Substitutions in a nanobody designed against 5-carboxymethyl-2-hydroxymuconate Delta-isomerase

The target is 5-carboxymethyl-2-hydroxymuconate Delta-isomerase from Rhodobacterales.

Target sequence: MPHVLVEYSAPLEETHDIAGLFAHLFQAVKDTGVFPNPAAIKVRGVQSHHCVLGSEIQSLVHVTLRVMPGRDDETKASVTKAVLAALEEKLPDVGSLSVDIFDLEPATYAKRTI

Starting nanobody, numbered sequentially along the chain: AVQLQASGGGFVQPGGSLRLSCAASGFTGSIYYMGWFRQAPGKEREFVSYIDYKDDDPYYEDSVKGRFTISRDNSKNTVYLQMNSLRAEDTATYYCAALIRNSTTKLYRLYWGQGTQVTVSS

Co-folded model of the target and the binder:
């Protein structure tokens, strides 16, 4: 059950295929082999309308994965590296690409899917 | 050391069948999931099927649903992939993968096998 939140500079909506990016990220997360139930993968995004970066190119995409706990750091790093590679493939001209991953607390997590 | 030994690959004509097996050894913890991925020449590795060791729930990539069946032997750390109605696009190296909990650290790690070749051709 990974939640994959994509935060991206709003102008990218007009210059890139954002829906195609989300489908590509879904496939990349599935293909890591770390998440055995593909039906639990959720990819969604929000636009950042105002961005200021310390670097020259003023566009960014940041992906946050929230996952159930218990995996070691090497396994979690394999996920963030795979997602970063998928971003680089589709977004070679975006100024900043970054990915992080956080363990959820199972005792306070609730869901319903139909 | 953890080892995943995959076997059962081969050459088969379209419409034919193969059965892959993968045996996991060299660990003291428990298996969480085991399954199969494949990589065709010039393509990225893709998910094929997993089986959940807790509930015995199988999961399949859409392109193999109805043709492939994953199963496991309850008395062994072995999974099987029955591949029926094989097509040319199923040609790939098939890799076994397992998510295994280390009994000392209590953490899960993903392990990969060497792979077995499946070739579907007339």
């Amino acid at each position: 059950m990974p939640h994959v939140l994509v935060e991206y500079s709003a102008p990218l909506e007009e210059t890139h295929d954002i829906a195609g990016l989300f489908a590509h990220l879904f496939q990349a997360v599935k293909d890591t082999g770390v998440f055995p139930n593909p039906a639990a993968i959720k990819v969604r995004g929000v636009q950042s309308h105002h961005c200021v970066l310390g670097s020259e190119i003023q566009s960014l995409v940041h992906v946050t994965l929230r996952v159930m706990p218990g995996r070691d750091d090497e396994t979690k790093a394999s996920v963030t590296k795979a997602v970063l590679a998928a971003l680089e493939e589709k977004l070679p001209d975006v100024g900043s690409l970054s990915v992080d991953i956080f363990d959820l607390e199972p005792a306070t997590y609730a869901k319903r899917t139909i | 050391a953890v080892q995943l030994q995959a076997s059962g690959g081969g050459f088969v004509q379209p419409g034919g069948s193969l059965r892959l097996s993968c045996a996991a050894s060299g660990f003291t913890g428990s298996i969480y999931y085991m399954g199969w991925f494949r990589q065709a020449p010039g393509k990225e590795r893709e998910f094929v099927s997993y089986i959940d060791y807790k509930d015995d729930d199988p999961y399949y990539e859409d392109s193999v649903k109805g043709r492939f069946t994953i199963s496991r032997d309850n008395s062994k750390n072995t999974v099987y992939l029955q591949m029926n109605s094989l097509r040319a696009e199923d040609t790939a190296t098939y890799y076994c993968a397992a998510l295994i909990r280390n009994s000392t650290t209590k953490l899960y790690r993903l392990y990969w096998g060497q792979g077995t070749q499946v070739t579907v051709s007339s």

All structures and outcomes described here come from computation, not from measurement.

Trial 1. Y59->M with R109->K is predicted to make the nanobody bind the target worse. In CDR2, the Y59 ring lies against target P36, N37 and P38, whereas methionine reaches only P38. In CDR3, R109 forms salt bridges with target D72 and E74, and lysine keeps only the second. Binder F47 also loses contact with target P38. Either substitution could account for the decline.

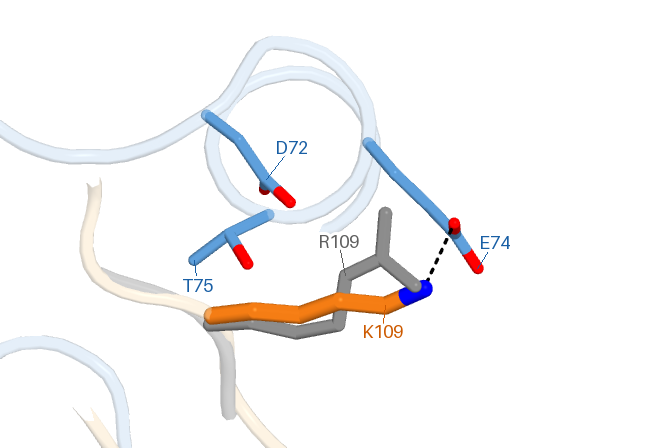
R109->K near target D72, E74 and T75, with the old side chain in gray, the new one in orange and target residues in blue. Throughout, dashed lines are the polar contacts of just the one model drawn; the description keeps to bonds found in a majority of the models.

Trial 2. Y33->L with R109->F is flagged for a large predicted loss of affinity. In the parent sequence, Y33 of CDR1 rests on target P36, and R109 pairs with two target carboxylates. The variant cannot be placed reliably on the target, so the loss of that ring and that charge are only possible causes.

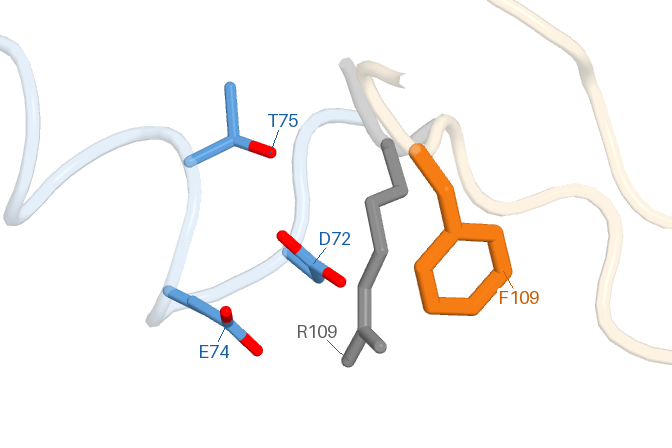
R109->F overlaid on the parent pose, near target D72, E74 and T75.

Trial 3. As a variant of the parent sequence, R109->K alone is a weaker predicted binder. Lysine still touches target D72 but forms a salt bridge only with E74. Binder Y50 also shifts its hydrogen bonding from the backbone of target G33 to that of P36 and N37. In this background, arginine's broad guanidinium group probably spans the two acids better than a single amine.

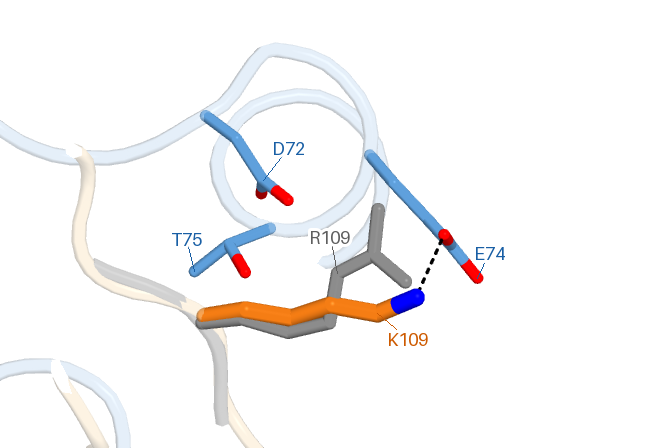
R109->K near target D72, E74 and T75.

Trial 4. Y59->L with R109->N is expected to make binding much worse. No dependable complex emerges. Leucine may cover target P36 to P38 less well than tyrosine, and neutral asparagine cannot form the arginine's salt bridges, but the two effects are not separated.

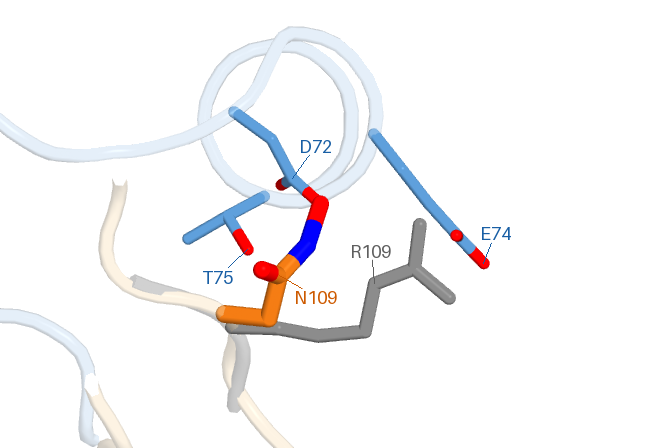
R109->N near target D72, E74 and T75.

Trial 5. For L107->T with R109->K, the computed affinity falls steeply. Binder L107 and R109 both lie against target D72 in the parent sequence, while the variant's position is uncertain. Lysine alone costs less in trial 3, which suggests that the shorter, more polar threonine adds to the loss.

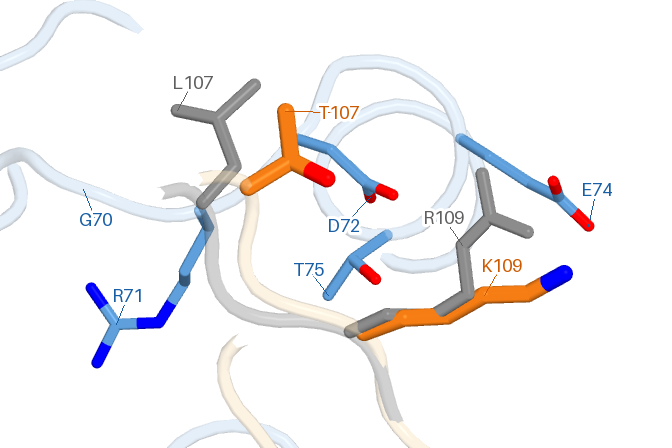
L107->T and R109->K overlaid on the parent pose, near target G70, R71, D72 and E74.

Trial 6. Relative to the parent sequence, Y108->I is a far weaker binder in the model. Binder Y108 makes backbone-to-backbone hydrogen bonds with target G70 and D72 and rests against G70 and R71. A beta-branched residue might disturb that pairing in this particular loop sequence, but there is no reliable structure to show it.

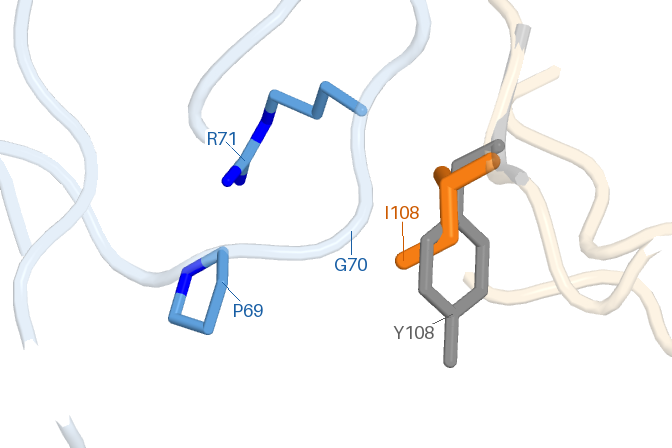
Y108->I near target P69, G70 and R71.

Trial 7. Y108->N is predicted to make the nanobody bind better. Asparagine keeps the backbone hydrogen bonds to target G70 and D72 and the packing against G70, giving up only the contact with R71. The aromatic ring thus appears dispensable, although the contacts do not explain the gain. N108 enters the parent sequence.

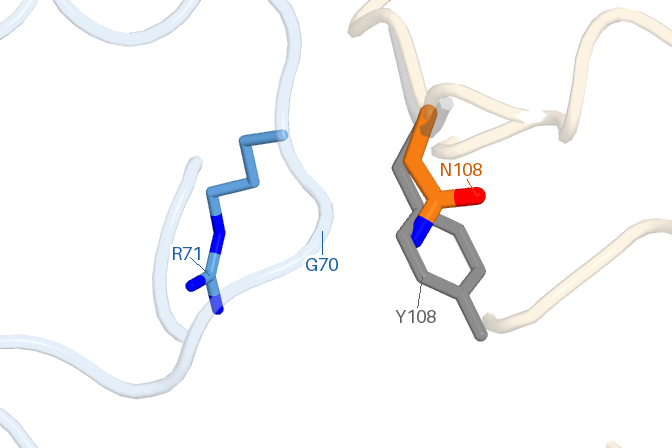
Y108->N near target G70 and R71.

Trial 8. Y33->D is flagged for a large drop in predicted affinity. In the current parent sequence, Y33 hydrogen-bonds to the backbone of target V34 and covers V34 and P36. The variant has no trustworthy placement. A short, charged side chain is probably a poor match for this nonpolar patch.

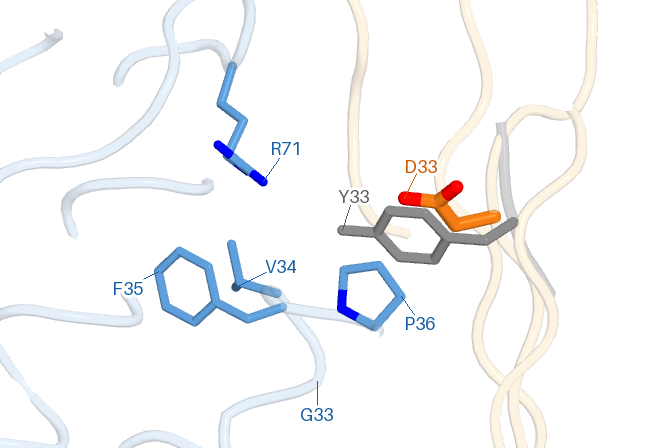
Y33->D overlaid on the parent pose, near target V34, F35 and P36.

Trial 9. The variant carrying Y33->I and R109->N is a much weaker predicted binder than the parent sequence. Its contacts cannot be assigned. Isoleucine has no hydroxyl to offer target V34, and asparagine has no charge to offer target D72 and E74, so both may contribute.

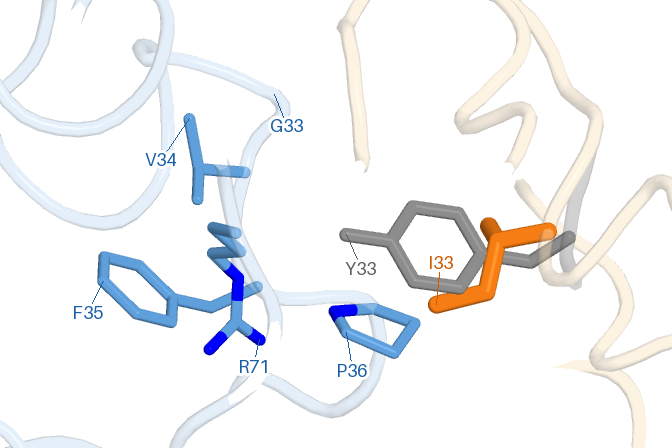
Y33->I overlaid on the parent pose, near target V34, F35 and P36.

Trial 10. L107->D with R109->G makes modelled binding far worse. The complex is poorly defined, but electrostatics offers a plausible reason. The pair puts a negative charge where leucine touches target D72, while removing the positive charge that complements target D72 and E74.

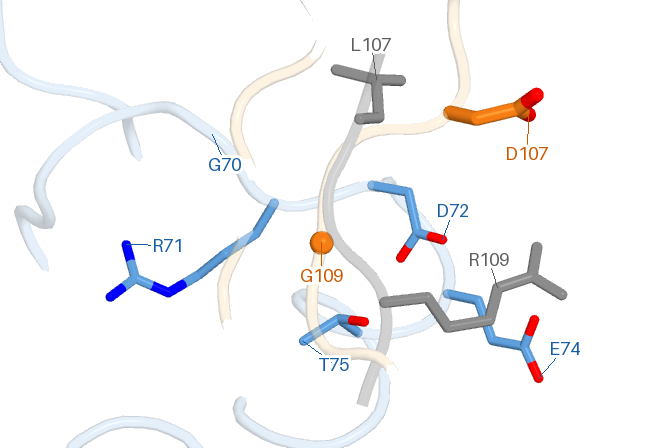
L107->D and R109->G near target G70, R71, D72 and E74.

Trial 11. For Y33->L with N108->Q, the prediction is a large affinity loss. The model settles on no clear arrangement. Leucine cannot reproduce the tyrosine's hydrogen bond to target V34, and glutamine lengthens the side chain beside target G70. Y33->L also occurs in trial 2, but neither trial isolates it.

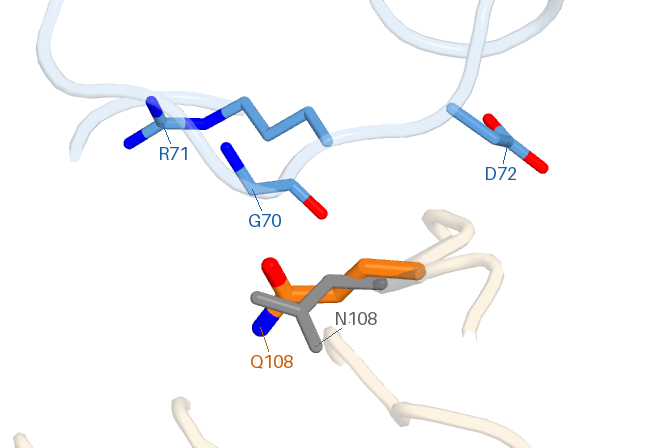
N108->Q overlaid on the parent pose, near target G70, R71 and D72.

Trial 12. As a variant of the parent sequence, Y33->F is expected to be a weaker binder. Phenylalanine stays on target P36 but loses both the hydrogen bond and the packing with V34. The penalty is smaller than for aspartate, suggesting that the ring does useful work and the hydroxyl adds to it.

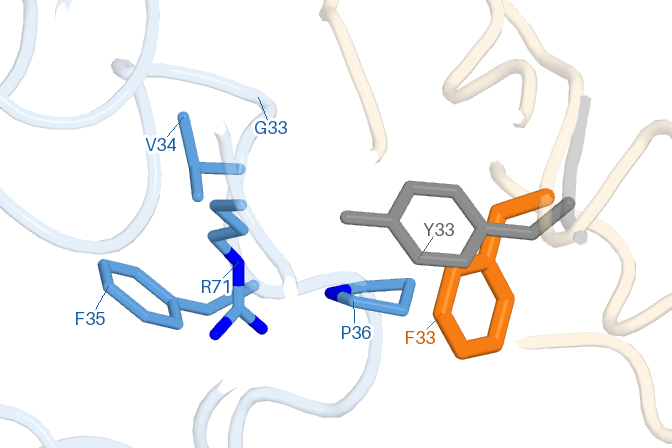
Y33->F near target V34, F35 and P36.

Trial 13. L107->T with N108->Y is computed to make binding much worse. The variant lacks a credible docked position. Restoring tyrosine undoes trial 7, yet the starting nanobody forms a defined interface with it. Together with trial 5, this points to the loss of leucine against target D72 as a likely contributor.

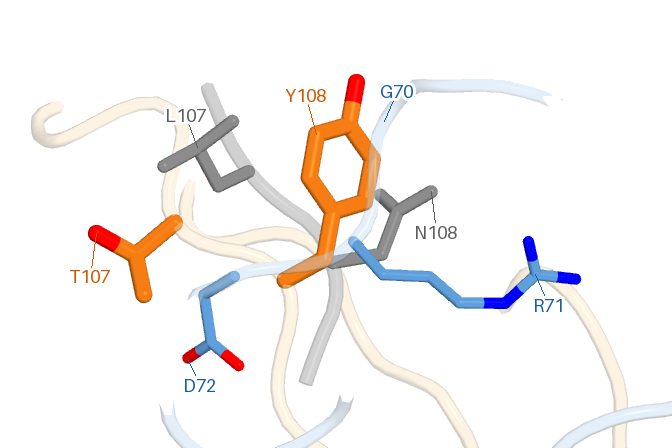
L107->T and N108->Y overlaid on the parent pose, near target G70, R71 and D72.

Trial 14. L99->F with N108->L is flagged for a sharp fall in modelled affinity. Binder L99, in CDR3, has no persistent target contact in the parent sequence, and N108 pairs with target G70 and D72 through its backbone. The variant's geometry is unresolved, and these contacts do not explain the result.

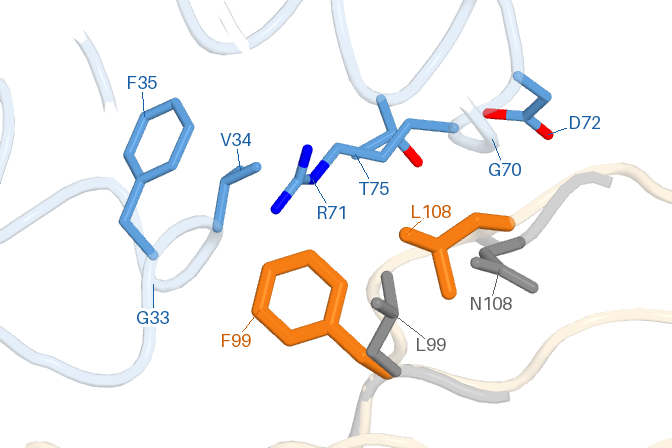
L99->F and N108->L overlaid on the parent pose, near target V34, G70, D72 and T75.

Trial 15. Compared with the parent sequence, Y59->F with R109->Q gives a far weaker predicted binder. No reliable interface is available. Phenylalanine retains the ring that lies on target P36 and N37, whereas glutamine removes the charge facing target D72 and E74. The latter is the larger chemical change, though neither is tested alone.

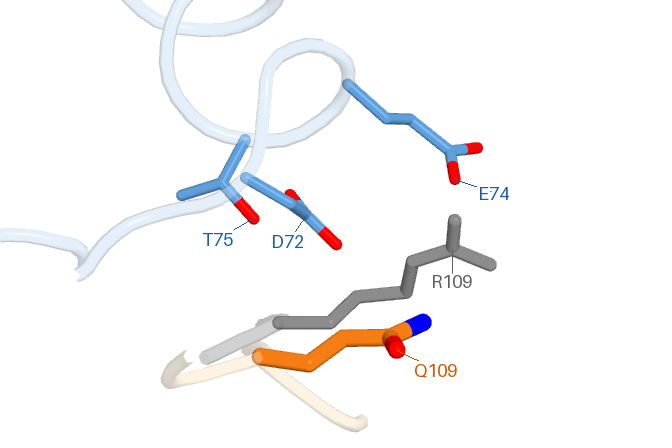
R109->Q near target D72, E74 and T75.

Trial 16. P58->T with R109->K is predicted to improve binding. Neither proline nor threonine at CDR2 position 58 makes a lasting target contact, and lysine again keeps the salt bridge to target E74 while losing that to D72. The contacts therefore do not explain the gain. Threonine may relax the backbone beside binder Y59, but the background also differs from trial 3 by N108, so the cause remains open. Both substitutions are carried forward.

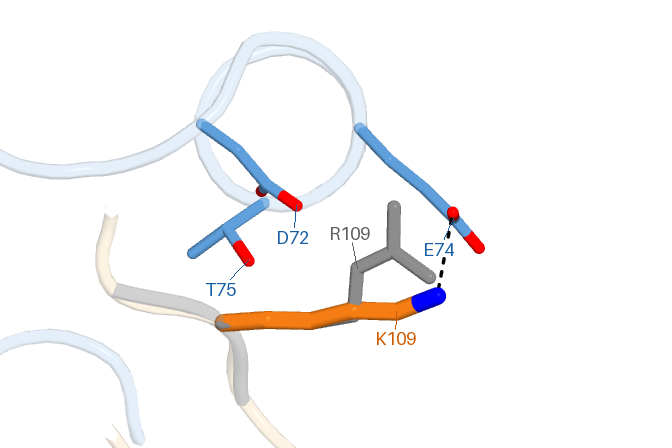
R109->K near target D72, E74 and T75.

Trial 17. For Y50->S with L99->Y, the expected affinity drops greatly. In the parent sequence, Y50 of CDR2 hydrogen-bonds to the backbone of target G33 and packs against G33 and P36, while L99 only grazes target T75. The variant cannot be positioned with confidence. Serine is probably too short to replace the tyrosine, and added bulk at binder position 99 may also interfere.

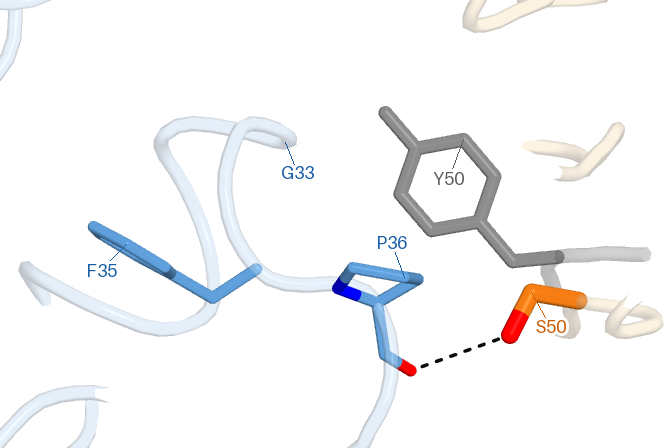
Y50->S near target G33, F35 and P36.

Trial 18. As a variant of the parent sequence, N108->I with K109->H is a stronger predicted binder. Isoleucine preserves the backbone hydrogen bonds to target G70 and D72. Histidine exchanges the salt bridge with target E74 for hydrogen bonds to D72 and T75, and lies against D72 and E74. Binder L99 also gains contact with target V34 and P36. The contrast with trial 6 suggests that isoleucine's effect depends on the surrounding sequence, but neither substitution can be credited alone. Both are kept.

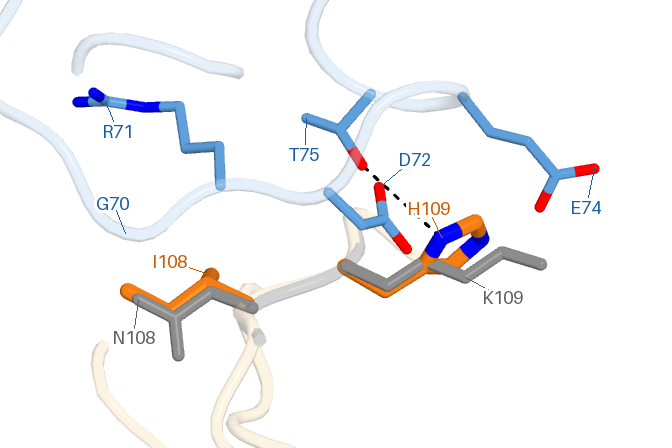
N108->I and K109->H near target G70, D72, E74 and T75.

The best design overall carries P58->T, Y108->I and R109->H relative to the start. It is predicted to bind far better, and its interface is modelled with confidence.

Final sequence: AVQLQASGGGFVQPGGSLRLSCAASGFTGSIYYMGWFRQAPGKEREFVSYIDYKDDDTYYEDSVKGRFTISRDNSKNTVYLQMNSLRAEDTATYYCAALIRNSTTKLIHLYWGQGTQVTVSS

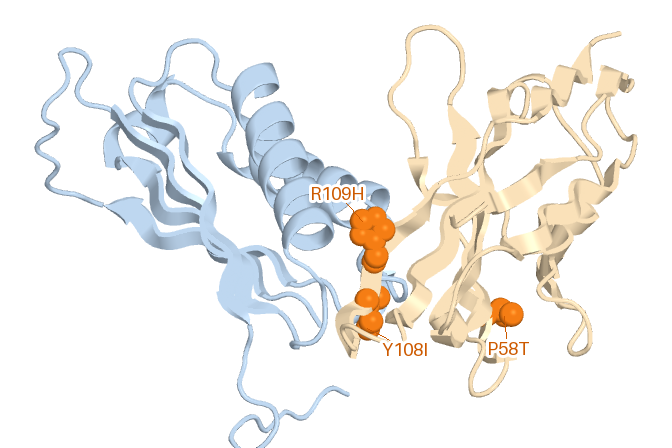
The whole final complex, with the target in pale blue, the binder in pale orange and the side chains that differ from the start as orange spheres.

The predictions favor a binder that engages two patches of this target. At the first, target K30 to P38, they favor tyrosines at binder positions 33, 50 and 59 gathered around target P36, with leucine at 99 alongside. Only position 33 is tested singly, and there tyrosine outranks phenylalanine and, by far, aspartate. Framework residues F37 and F47 add packing and E61 pairs with target K30, although none of the three is varied.

At the second patch, target G70 to T75, they favor binder L107 against target D72, backbone hydrogen bonds from binder positions 108 and 110, and a side chain at 109 that can form salt bridges or hydrogen bonds with the acidic surface. The best combination is I108 with H109, in a background containing T58. Preferences at 108 and 109 appear to depend on context, so these positions are best judged together. The predictions disfavor variants that remove the aromatic rings around target P36, put threonine or aspartate at binder position 107, or put glycine, phenylalanine or an amide side chain at 109, although most of that evidence comes from paired substitutions.